# Designing an antibody against hemerythrin

Target, hemerythrin: MTEGHTVGTMPESNDVVLLLRKQHGQIRDLLDQVADGPADRRRESFERLTHLLVVHETAEQEIDHTYLRRSGGDGERVAARRTAEEDDATRALDALVAMDPDDAGFAERFRALRRDLLDHAAAEEDEEFPLLHDMAGPAALQAMAKATRAAEMLAPTRPHPGLDSVPKKAAAGPLAGLADRTRDAVRAVREHLP

Starting antibody Fv, each chain numbered sequentially: VH: EVQLVESGGGLVQPGGSLRLSCAASGFDIEDSDIHWVRQAPGKGLEWVGLILVEVDFTIYDPKFQDRATISADNSKNTAYLQMNSLRAEDTAVYYCARLGDDGPDYWGQGTLVTVSS VL: DIQMTQSPSSLSASVGDRVTITCRASRDLFYLLNWYQQKPGKAPKVLIYYADNLEEGVPSRFSGSGSGTDYTLTISSLQPEDFATYYCLQMLKFPYTFGQGTKVEIK

This is the structural model for those sequences.
Amino acid sequence: MTEGHTVGTMPESNDVVLLLRKQHGQIRDLLDQVADGPADRRRESFERLTHLLVVHETAEQEIDHTYLRRSGGDGERVAARRTAEEDDATRALDALVAMDPDDAGFAERFRALRRDLLDHAAAEEDEEFPLLHDMAGPAALQAMAKATRAAEMLAPTRPHPGLDSVPKKAAAGPLAGLADRTRDAVRAVREHLP
Amino acid sequence: EVQLVESGGGLVQPGGSLRLSCAASGFDIEDSDIHWVRQAPGKGLEWVGLILVEVDFTIYDPKFQDRATISADNSKNTAYLQMNSLRAEDTAVYYCARLGDDGPDYWGQGTLVTVSS
Amino acid sequence: DIQMTQSPSSLSASVGDRVTITCRASRDLFYLLNWYQQKPGKAPKVLIYYADNLEEGVPSRFSGSGSGTDYTLTISSLQPEDFATYYCLQMLKFPYTFGQGTKVEIK
Repeated sequence: MTEGHTVGTMPESNDVVLLLRKQHGQIRDLLDQVADGPADRRRESFERLTHLLVVHETAEQEIDHTYLRRSGGDGERVAARRTAEEDDATRALDALVAMDPDDAGFAERFRALRRDLLDHAAAEEDEEFPLLHDMAGPAALQAMAKATRAAEMLAPTRPHPGLDSVPKKAAAGPLAGLADRTRDAVRAVREHLP
Repeated sequence: EVQLVESGGGLVQPGGSLRLSCAASGFDIEDSDIHWVRQAPGKGLEWVGLILVEVDFTIYDPKFQDRATISADNSKNTAYLQMNSLRAEDTAVYYCARLGDDGPDYWGQGTLVTVSS
Repeated sequence: DIQMTQSPSSLSASVGDRVTITCRASRDLFYLLNWYQQKPGKAPKVLIYYADNLEEGVPSRFSGSGSGTDYTLTISSLQPEDFATYYCLQMLKFPYTFGQGTKVEIK
């Protein structure tokens, strides 16, 4: 990290792999909070998880997986498999958004999703991230981190409402809007990458 | 406490250029997305573009993209809108804003640009 | 670009009336829409964010509702200080786009 000594704020996530690992830690914590945390906080934890997961996976698909496909062979195979897993996870997430978190069916479906997401994150950390590091130089990793951070800044955030301003939303509506907005932001940022 | 103040408006001839300033106080612009919005006299609001100051990244409405440049100077806590090749239809009050999607908006008072021969 | 159509373009009403302003988008917005009030010579002021969340300090007579392509701002009991022009803004896709505005006049 020759650039780690540069001016400005501390570059906590100057490398996209470090940023993504940090996000995986946040996702793991939220998965545990939904599964094992207080029932009266479960809806809130699930909403936070959903938001972070959609933003995280959309940015990965548009930035990291695109870069990996440039290598052909192993890069393309790994990116395709991870994208398929993310699409499956999004469909399972959509089904859960439509359910009451206190239903017994929610707990069973969430446990399955949690298992799949933990396996997915481990596969990225064990296979995808080392491959990305082998493929990309420090400047490219820094550019990808910049793009991922910009996508996070542009993603819509959930308002911090009072008790009576937490409205019911259409089951697929919030996720589709968040994904579309994140994708739009990421594509705009990609146009300015070298 | 949070405040945005635009300046740099005035009379300019068609084909001319102008740089507008948006001075921020009560927050660091490096942590924000700063938007420019304009309003022609008697007309509605029109979004011009934004800058994500931390990453120095800009997005524009395509109709301004070839003549507008949004930038920022962190040392002055100030954002800028440079407009070139000005036309009569660019006559408007120009606002800078921090548009909240999870909290309050902050808008400047606006600065008037008049494009006239 | 997402087209935003407000209705009506202007209206006159009496103090105490219920006023409804609608905004129709050319595609689903997924609640990513704000409502603004602008008084003559002033900057816009946000009233409602994310379609139905009342901004702090805004009187409770203002409310937002809607989903998909159709959104509504309601003033339950119009007051003299509500004379203004009202705008919706979509924040789903760039470029952000405003509705054309609704001028509310007090009789």

All structures and outcomes here come from computational prediction, and none has been confirmed by experiment.

## Round 1: Light-chain M91F

Light-chain M91, in CDR-L3, has no contacts to assign because the starting design cannot be placed reliably on the target. Does M91F gain or lose predicted affinity?

Result: It gains predicted affinity and becomes the running best. The backbone of F91 hydrogen-bonds to target R181. Any residue could supply that backbone, so the ring may help by settling the loop.

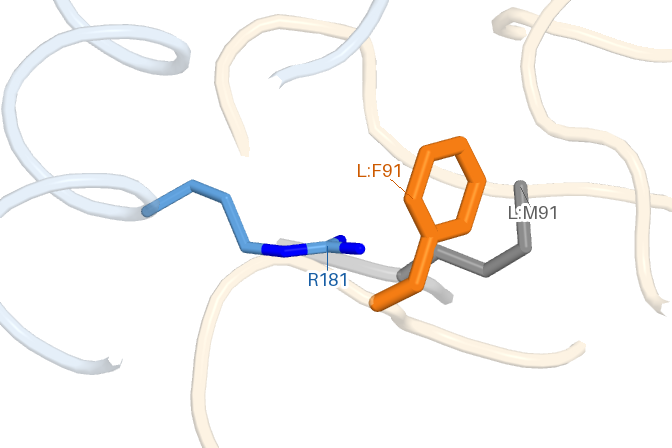
Light-chain M91F near target R181, with the old side chain gray, the new one orange and target residues blue. Dashes in these pictures mark polar contacts in a single prediction; the description keeps to bonds found in a majority of the models.

## Round 2: Light-chain E56F

Light-chain E56, in CDR-L2, makes no consistent contact with the target. How does E56F affect predicted binding strength?

Result: Predicted strength is essentially unaffected, and the running best stands. F56 finds no partner either, suggesting it lies outside the interface. Light-chain K93 loses its salt bridge to target D184 without evident cost.

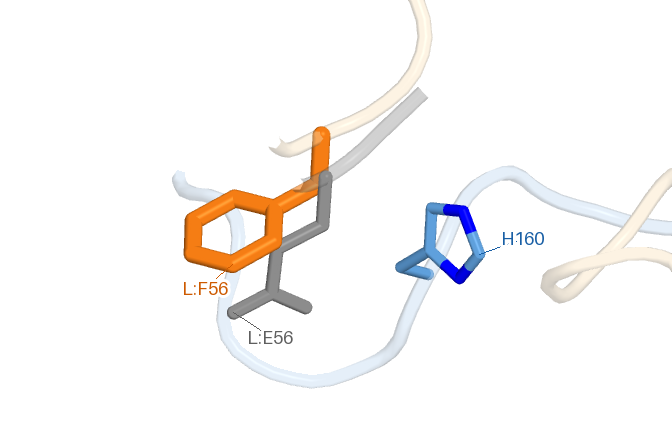
Light-chain E56F, shown with target H160.

## Round 3: Light-chain L92F

Light-chain L92, in CDR-L3, rests against target G177 and D180. Is L92F likely to gain or lose affinity?

Result: Likely neither; predicted affinity holds, and L92 stays. F92 meets the same residues, so the extra bulk apparently adds little. Elsewhere, a new hydrogen bond to target T157 accompanies lost packing at A176 and A188.

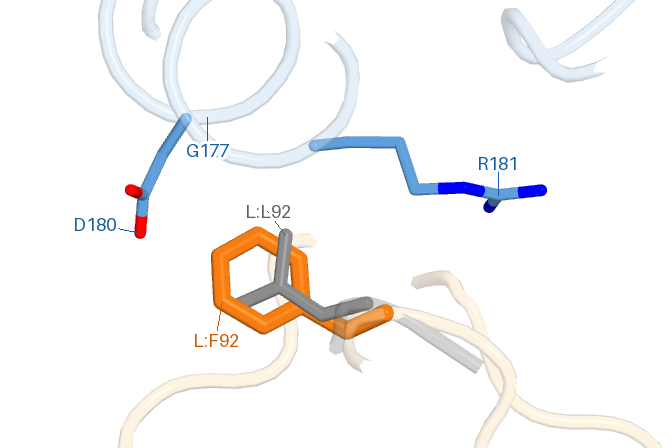
Light-chain L92F beside target G177, D180 and R181.

## Round 4: Light-chain Y49D

Light-chain Y49, a framework residue, lies against target H160 and hydrogen-bonds to it, including to its backbone. How would a version differing only by Y49D compare in predicted affinity?

Result: Predicted affinity is comparable, and Y49 is retained. D49 gives up those contacts and only grazes target R158, suggesting that the hold on H160 is dispensable.

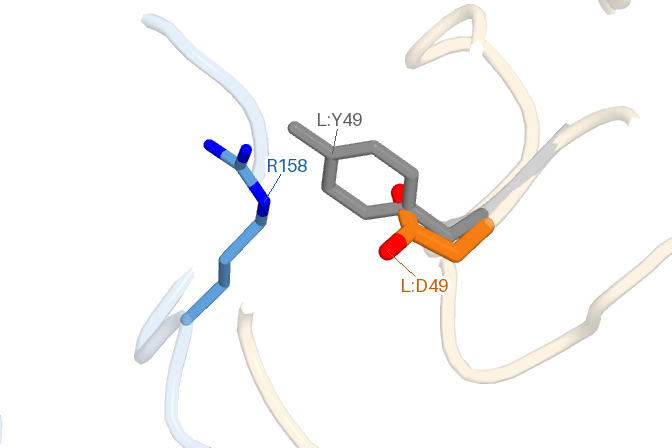
Light-chain Y49D near target R158, with the old binder laid onto the new pose.

## Round 5: Light-chain L32M

Light-chain L32, in CDR-L1, touches target P156 and G177. What verdict would you expect for L32M?

Result: Favourable; predicted binding goes up, and L32M joins the running best. M32 keeps both contacts and also reaches target L178 and R181, probably because its longer, unbranched side chain follows the surface better. Heavy-chain V55 also gains a backbone hydrogen bond to target K146.

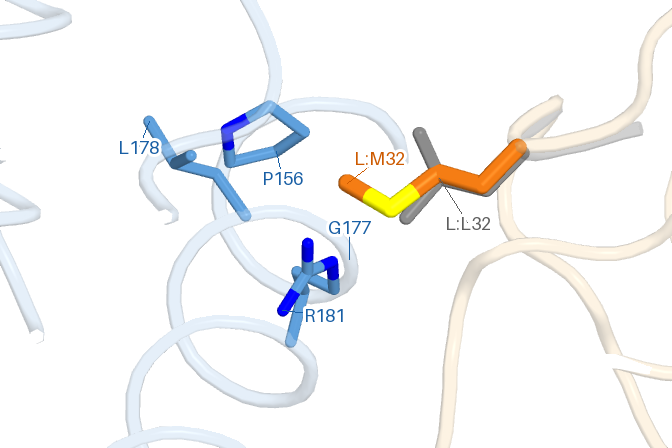
Light-chain L32M among target P156, G177, L178 and R181.

## Round 6: Light-chain F30Y

Light-chain F30, in CDR-L1, covers target G173, A176 and G177. Is F30Y likely to hurt the interaction?

Result: No, the predicted interaction stays about the same, and the mutation is set aside. Y30 covers the same small residues, which either ring seems to suit, and its hydroxyl adds no hydrogen bond to the target.

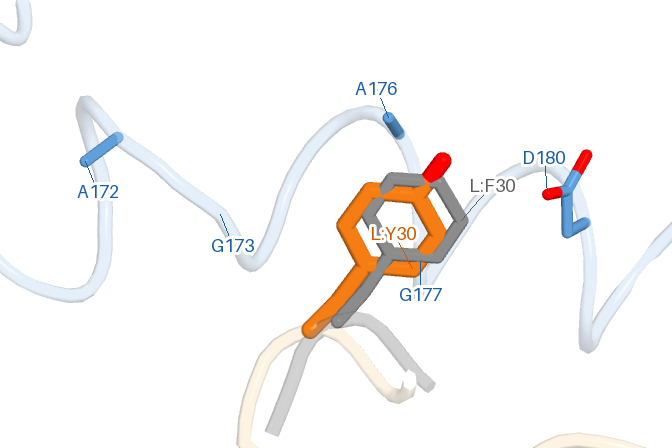
Light-chain F30Y beside target G173, A176 and G177.

## Round 7: Heavy-chain L50F

Heavy-chain L50, in CDR-H2, makes a hydrophobic contact with target L154. Does L50F gain or lose predicted affinity against the running best?

Result: It loses predicted affinity and is dropped. F50 still meets L154, but heavy-chain F57 loses target H192. The larger ring may disturb neighbouring packing, although the contacts do not establish this.

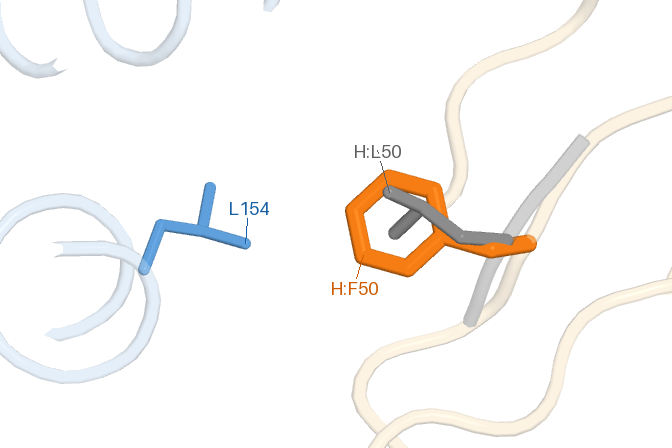
Heavy-chain L50F next to target L154.

## Round 8: Heavy-chain L52Y

Heavy-chain L52, in CDR-H2, sits on a hydrophobic patch formed by target A150, M153 and L154. What does L52Y do to predicted binding strength?

Result: Predicted strength falls sharply, and L52 stays. The variant can no longer be placed reliably on the target. A bulky ring with a polar tip probably cannot fit against this helix as leucine does.

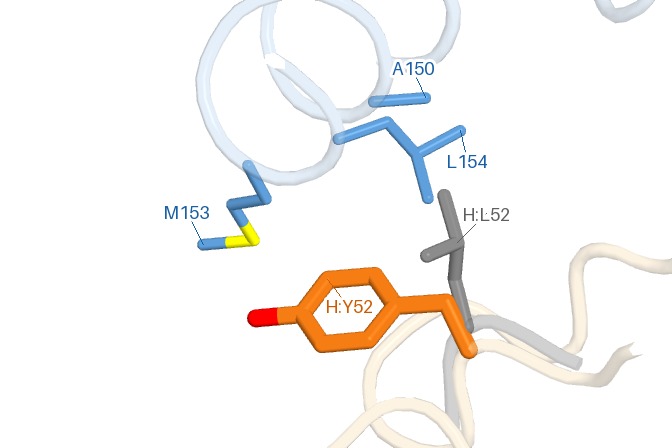
Heavy-chain L52Y with target A150, M153 and L154.

## Round 9: Light-chain F30Y/L92A

Light-chain F30 covers target G173, A176 and G177, while light-chain L92 now touches target G177, D180 and R181. Is F30Y/L92A likely to gain or lose affinity?

Result: It gains predicted affinity, and both mutations are carried forward. Y30 keeps A176 and G177, A92 only brushes R181, and light-chain M32 loses target L178. Since F30Y alone was neutral, L92A probably matters, by itself or together with Y30. Removing bulk may ease the fit against the helix.

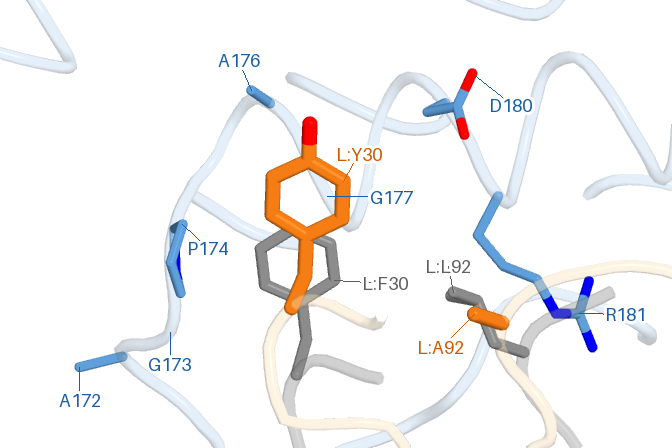
Light-chain F30Y/L92A near target A176, G177, D180 and R181.

## Round 10: Heavy-chain F57V

Heavy-chain F57, in CDR-H2, lies against target A188, V189 and H192. How would the F57V version compare in predicted affinity?

Result: Predicted affinity is higher, making this the running best. V57 touches only V189, but heavy-chain Y60 now contacts H192 and forms a backbone hydrogen bond with it, while light-chain F94 reaches A188. The smaller side chain seems to let these residues close in.

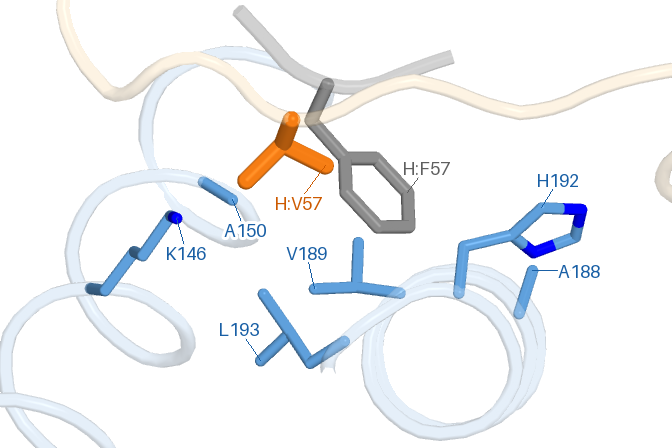
Heavy-chain F57V near target A188, V189 and H192.

## Round 11: Heavy-chain V55I

Heavy-chain V55, in CDR-H2, touches target K146 and R149 and makes a backbone hydrogen bond to K146. What verdict would you expect for V55I?

Result: Neutral; predicted binding is flat, and V55 remains. I55 keeps the hydrogen bond and R149, exchanging packing at K146 for target A150 and M153. With heavy-chain Q65 also losing its hydrogen bond to target H192, gains and losses may cancel.

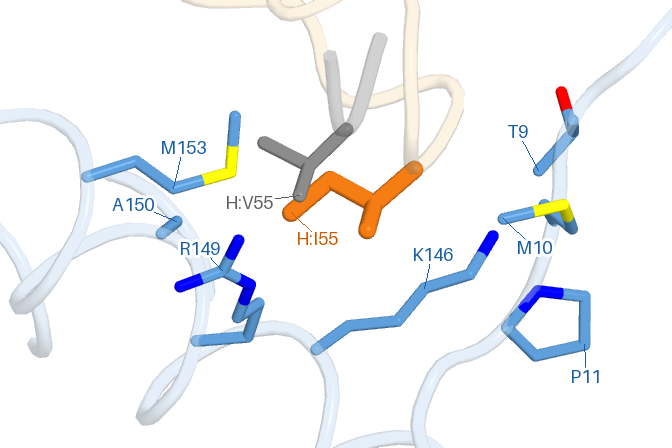
Heavy-chain V55I beside target K146, R149, A150 and M153.

## Round 12: Heavy-chain V55E/light-chain Y50A

Heavy-chain V55 contacts target K146 and R149, and light-chain Y50, in CDR-L2, leans on target R158. Is V55E/Y50A likely to hurt the interaction?

Result: Yes, it is predicted to hurt, and neither mutation is kept. E55 forms a salt bridge with R149, but heavy-chain E54 loses its own, so the charge pair merely moves. A50 loses R158, and light-chain F91 loses target P156. Either mutation could be responsible.

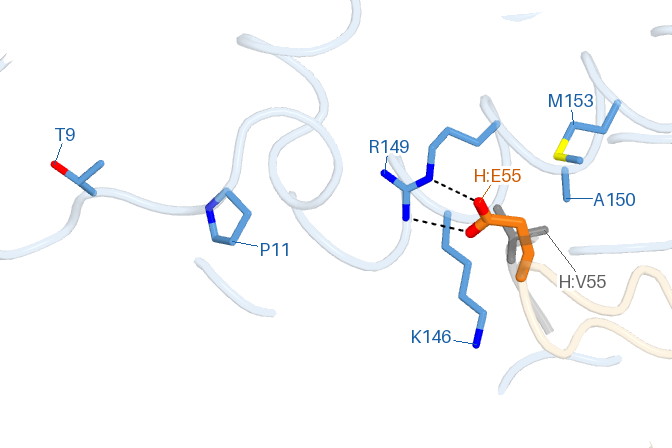
Heavy-chain V55E near target K146 and R149.

## Round 13: Light-chain F94Y

Light-chain F94, in CDR-L3, nestles among target L154, R181, A185 and A188 and makes a backbone hydrogen bond to D184. Does F94Y gain or lose predicted affinity?

Result: Neither; predicted affinity is conserved, and F94 stays. Y94 keeps most contacts, adding a hydrogen bond to R181 while losing L154. The polar gain plausibly offsets the hydrophobic loss.

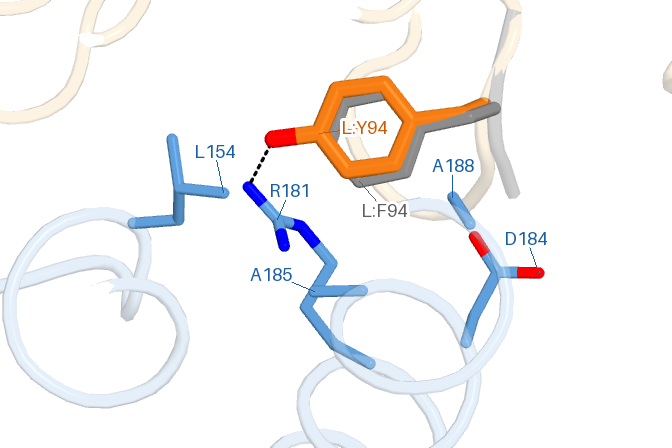
Light-chain F94Y among target L154, R181, D184, A185 and A188.

## Round 14: Light-chain A92S

Light-chain A92 makes only glancing contact with target R181 and D184. How does A92S affect predicted binding strength?

Result: Predicted strength is about the same, so A92 is retained. S92 likewise just brushes R181. Small size seems to matter more here than polarity.

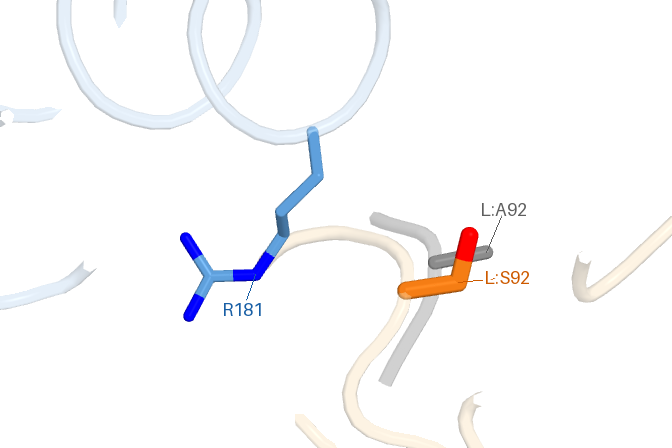
Light-chain A92S next to target R181.

## Round 15: Light-chain Y50E/F94V

Light-chain Y50 leans on target R158, while light-chain F94 contacts target L154, R181, D184, A185 and A188. Is Y50E/F94V likely to gain or lose affinity?

Result: It loses a great deal of predicted affinity and is discarded. E50 trades R158 for packing and a hydrogen bond with target H160, and V94 merely skims A188. The heavy chain also loses contacts with L154, A188 and H192. Removing the well-surrounded F94 ring is a plausible cause, but neither mutation is tested alone.

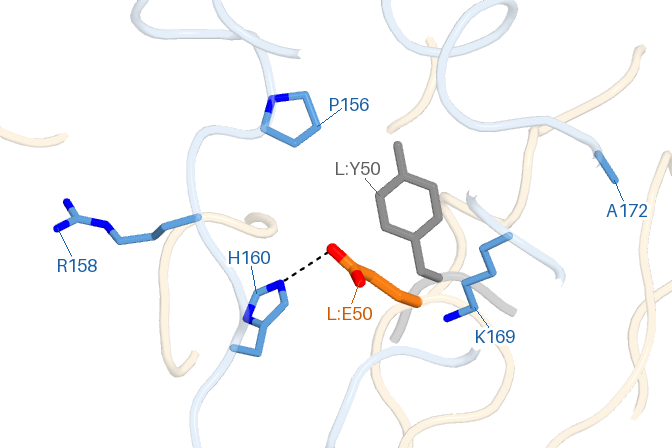
Light-chain Y50E near target R158 and H160.

## Round 16: Heavy-chain V57Y

Heavy-chain V57 rests against target V189. How would the V57Y version compare in predicted affinity?

Result: Predicted affinity is lower, and V57 stays. Y57 touches V189 and target H192 and hydrogen-bonds to the V189 backbone, but heavy-chain Y60 and Q65 lose their hydrogen bonds to H192. Like the original phenylalanine, this ring appears to keep Y60 away.

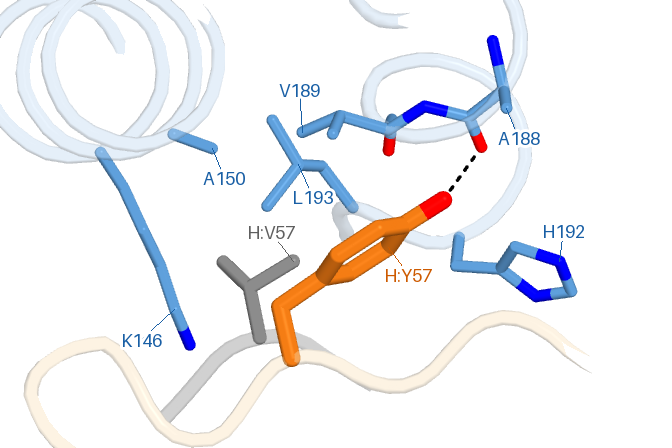
Heavy-chain V57Y near target V189 and H192.

## Round 17: Heavy-chain L52V/light-chain Y96R

Heavy-chain L52 sits on target A150, M153 and L154, and light-chain Y96, in CDR-L3, hydrogen-bonds to target R181. What verdict would you expect for L52V/Y96R?

Result: Neutral; predicted binding is flat, and the running best is unchanged. V52 covers the same patch, suggesting that a smaller aliphatic residue fits. R96 replaces the hydrogen bond with a positive charge close to R181, which would normally repel. New heavy-chain contacts with A150, L154 and target V189 may compensate, but the two mutations cannot be judged separately.

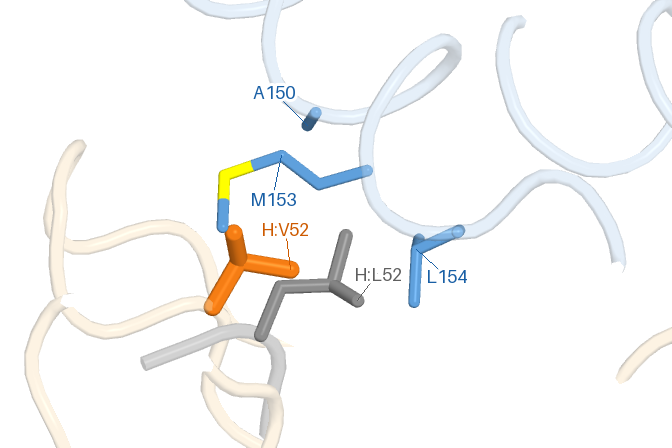
Heavy-chain L52V with target A150, M153 and L154.

## The overall best design

The best design comes from round 10 and carries heavy-chain F57V and light-chain F30Y/L32M/M91F/L92A. Its predicted binding is far better than the starting design's, and its interface is modelled with confidence.

Final sequence: VH: EVQLVESGGGLVQPGGSLRLSCAASGFDIEDSDIHWVRQAPGKGLEWVGLILVEVDVTIYDPKFQDRATISADNSKNTAYLQMNSLRAEDTAVYYCARLGDDGPDYWGQGTLVTVSS VL: DIQMTQSPSSLSASVGDRVTITCRASRDLYYMLNWYQQKPGKAPKVLIYYADNLEEGVPSRFSGSGSGTDYTLTISSLQPEDFATYYCLQFAKFPYTFGQGTKVEIK

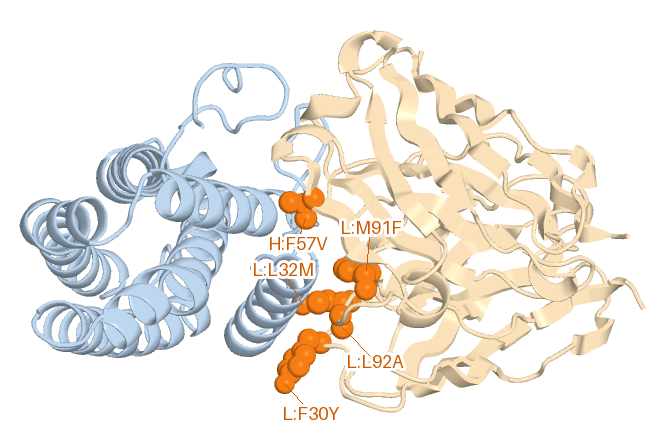
The final complex, with the target pale blue, the binder pale orange and side chains that differ from the start as orange spheres.

## What this target wants

The predictions favour compact aliphatic residues at heavy-chain 50 and 52 against the hydrophobic patch of target A150, M153 and L154. Valine at heavy-chain 57 meets target V189 and appears to leave room for heavy-chain Y60 at target H192. Heavy-chain E54 pairs with target R149, with valine or isoleucine beside it at 55.

On the light chain, they favour phenylalanine at 91 and flexible methionine at 32, both against target P156 and R181, and a small residue at 92. Either phenylalanine or tyrosine serves at light-chain 30, over target G177, and at light-chain 94, near target R181, A185 and A188. Light-chain K93 and Y96 supply polar contacts to target D184 and R181, though neither is shown to be essential.

The predictions argue against aromatic rings at heavy-chain 50, 52 and 57. They also suggest caution in replacing light-chain Y50 or shrinking light-chain F94, although that evidence comes only from paired mutations.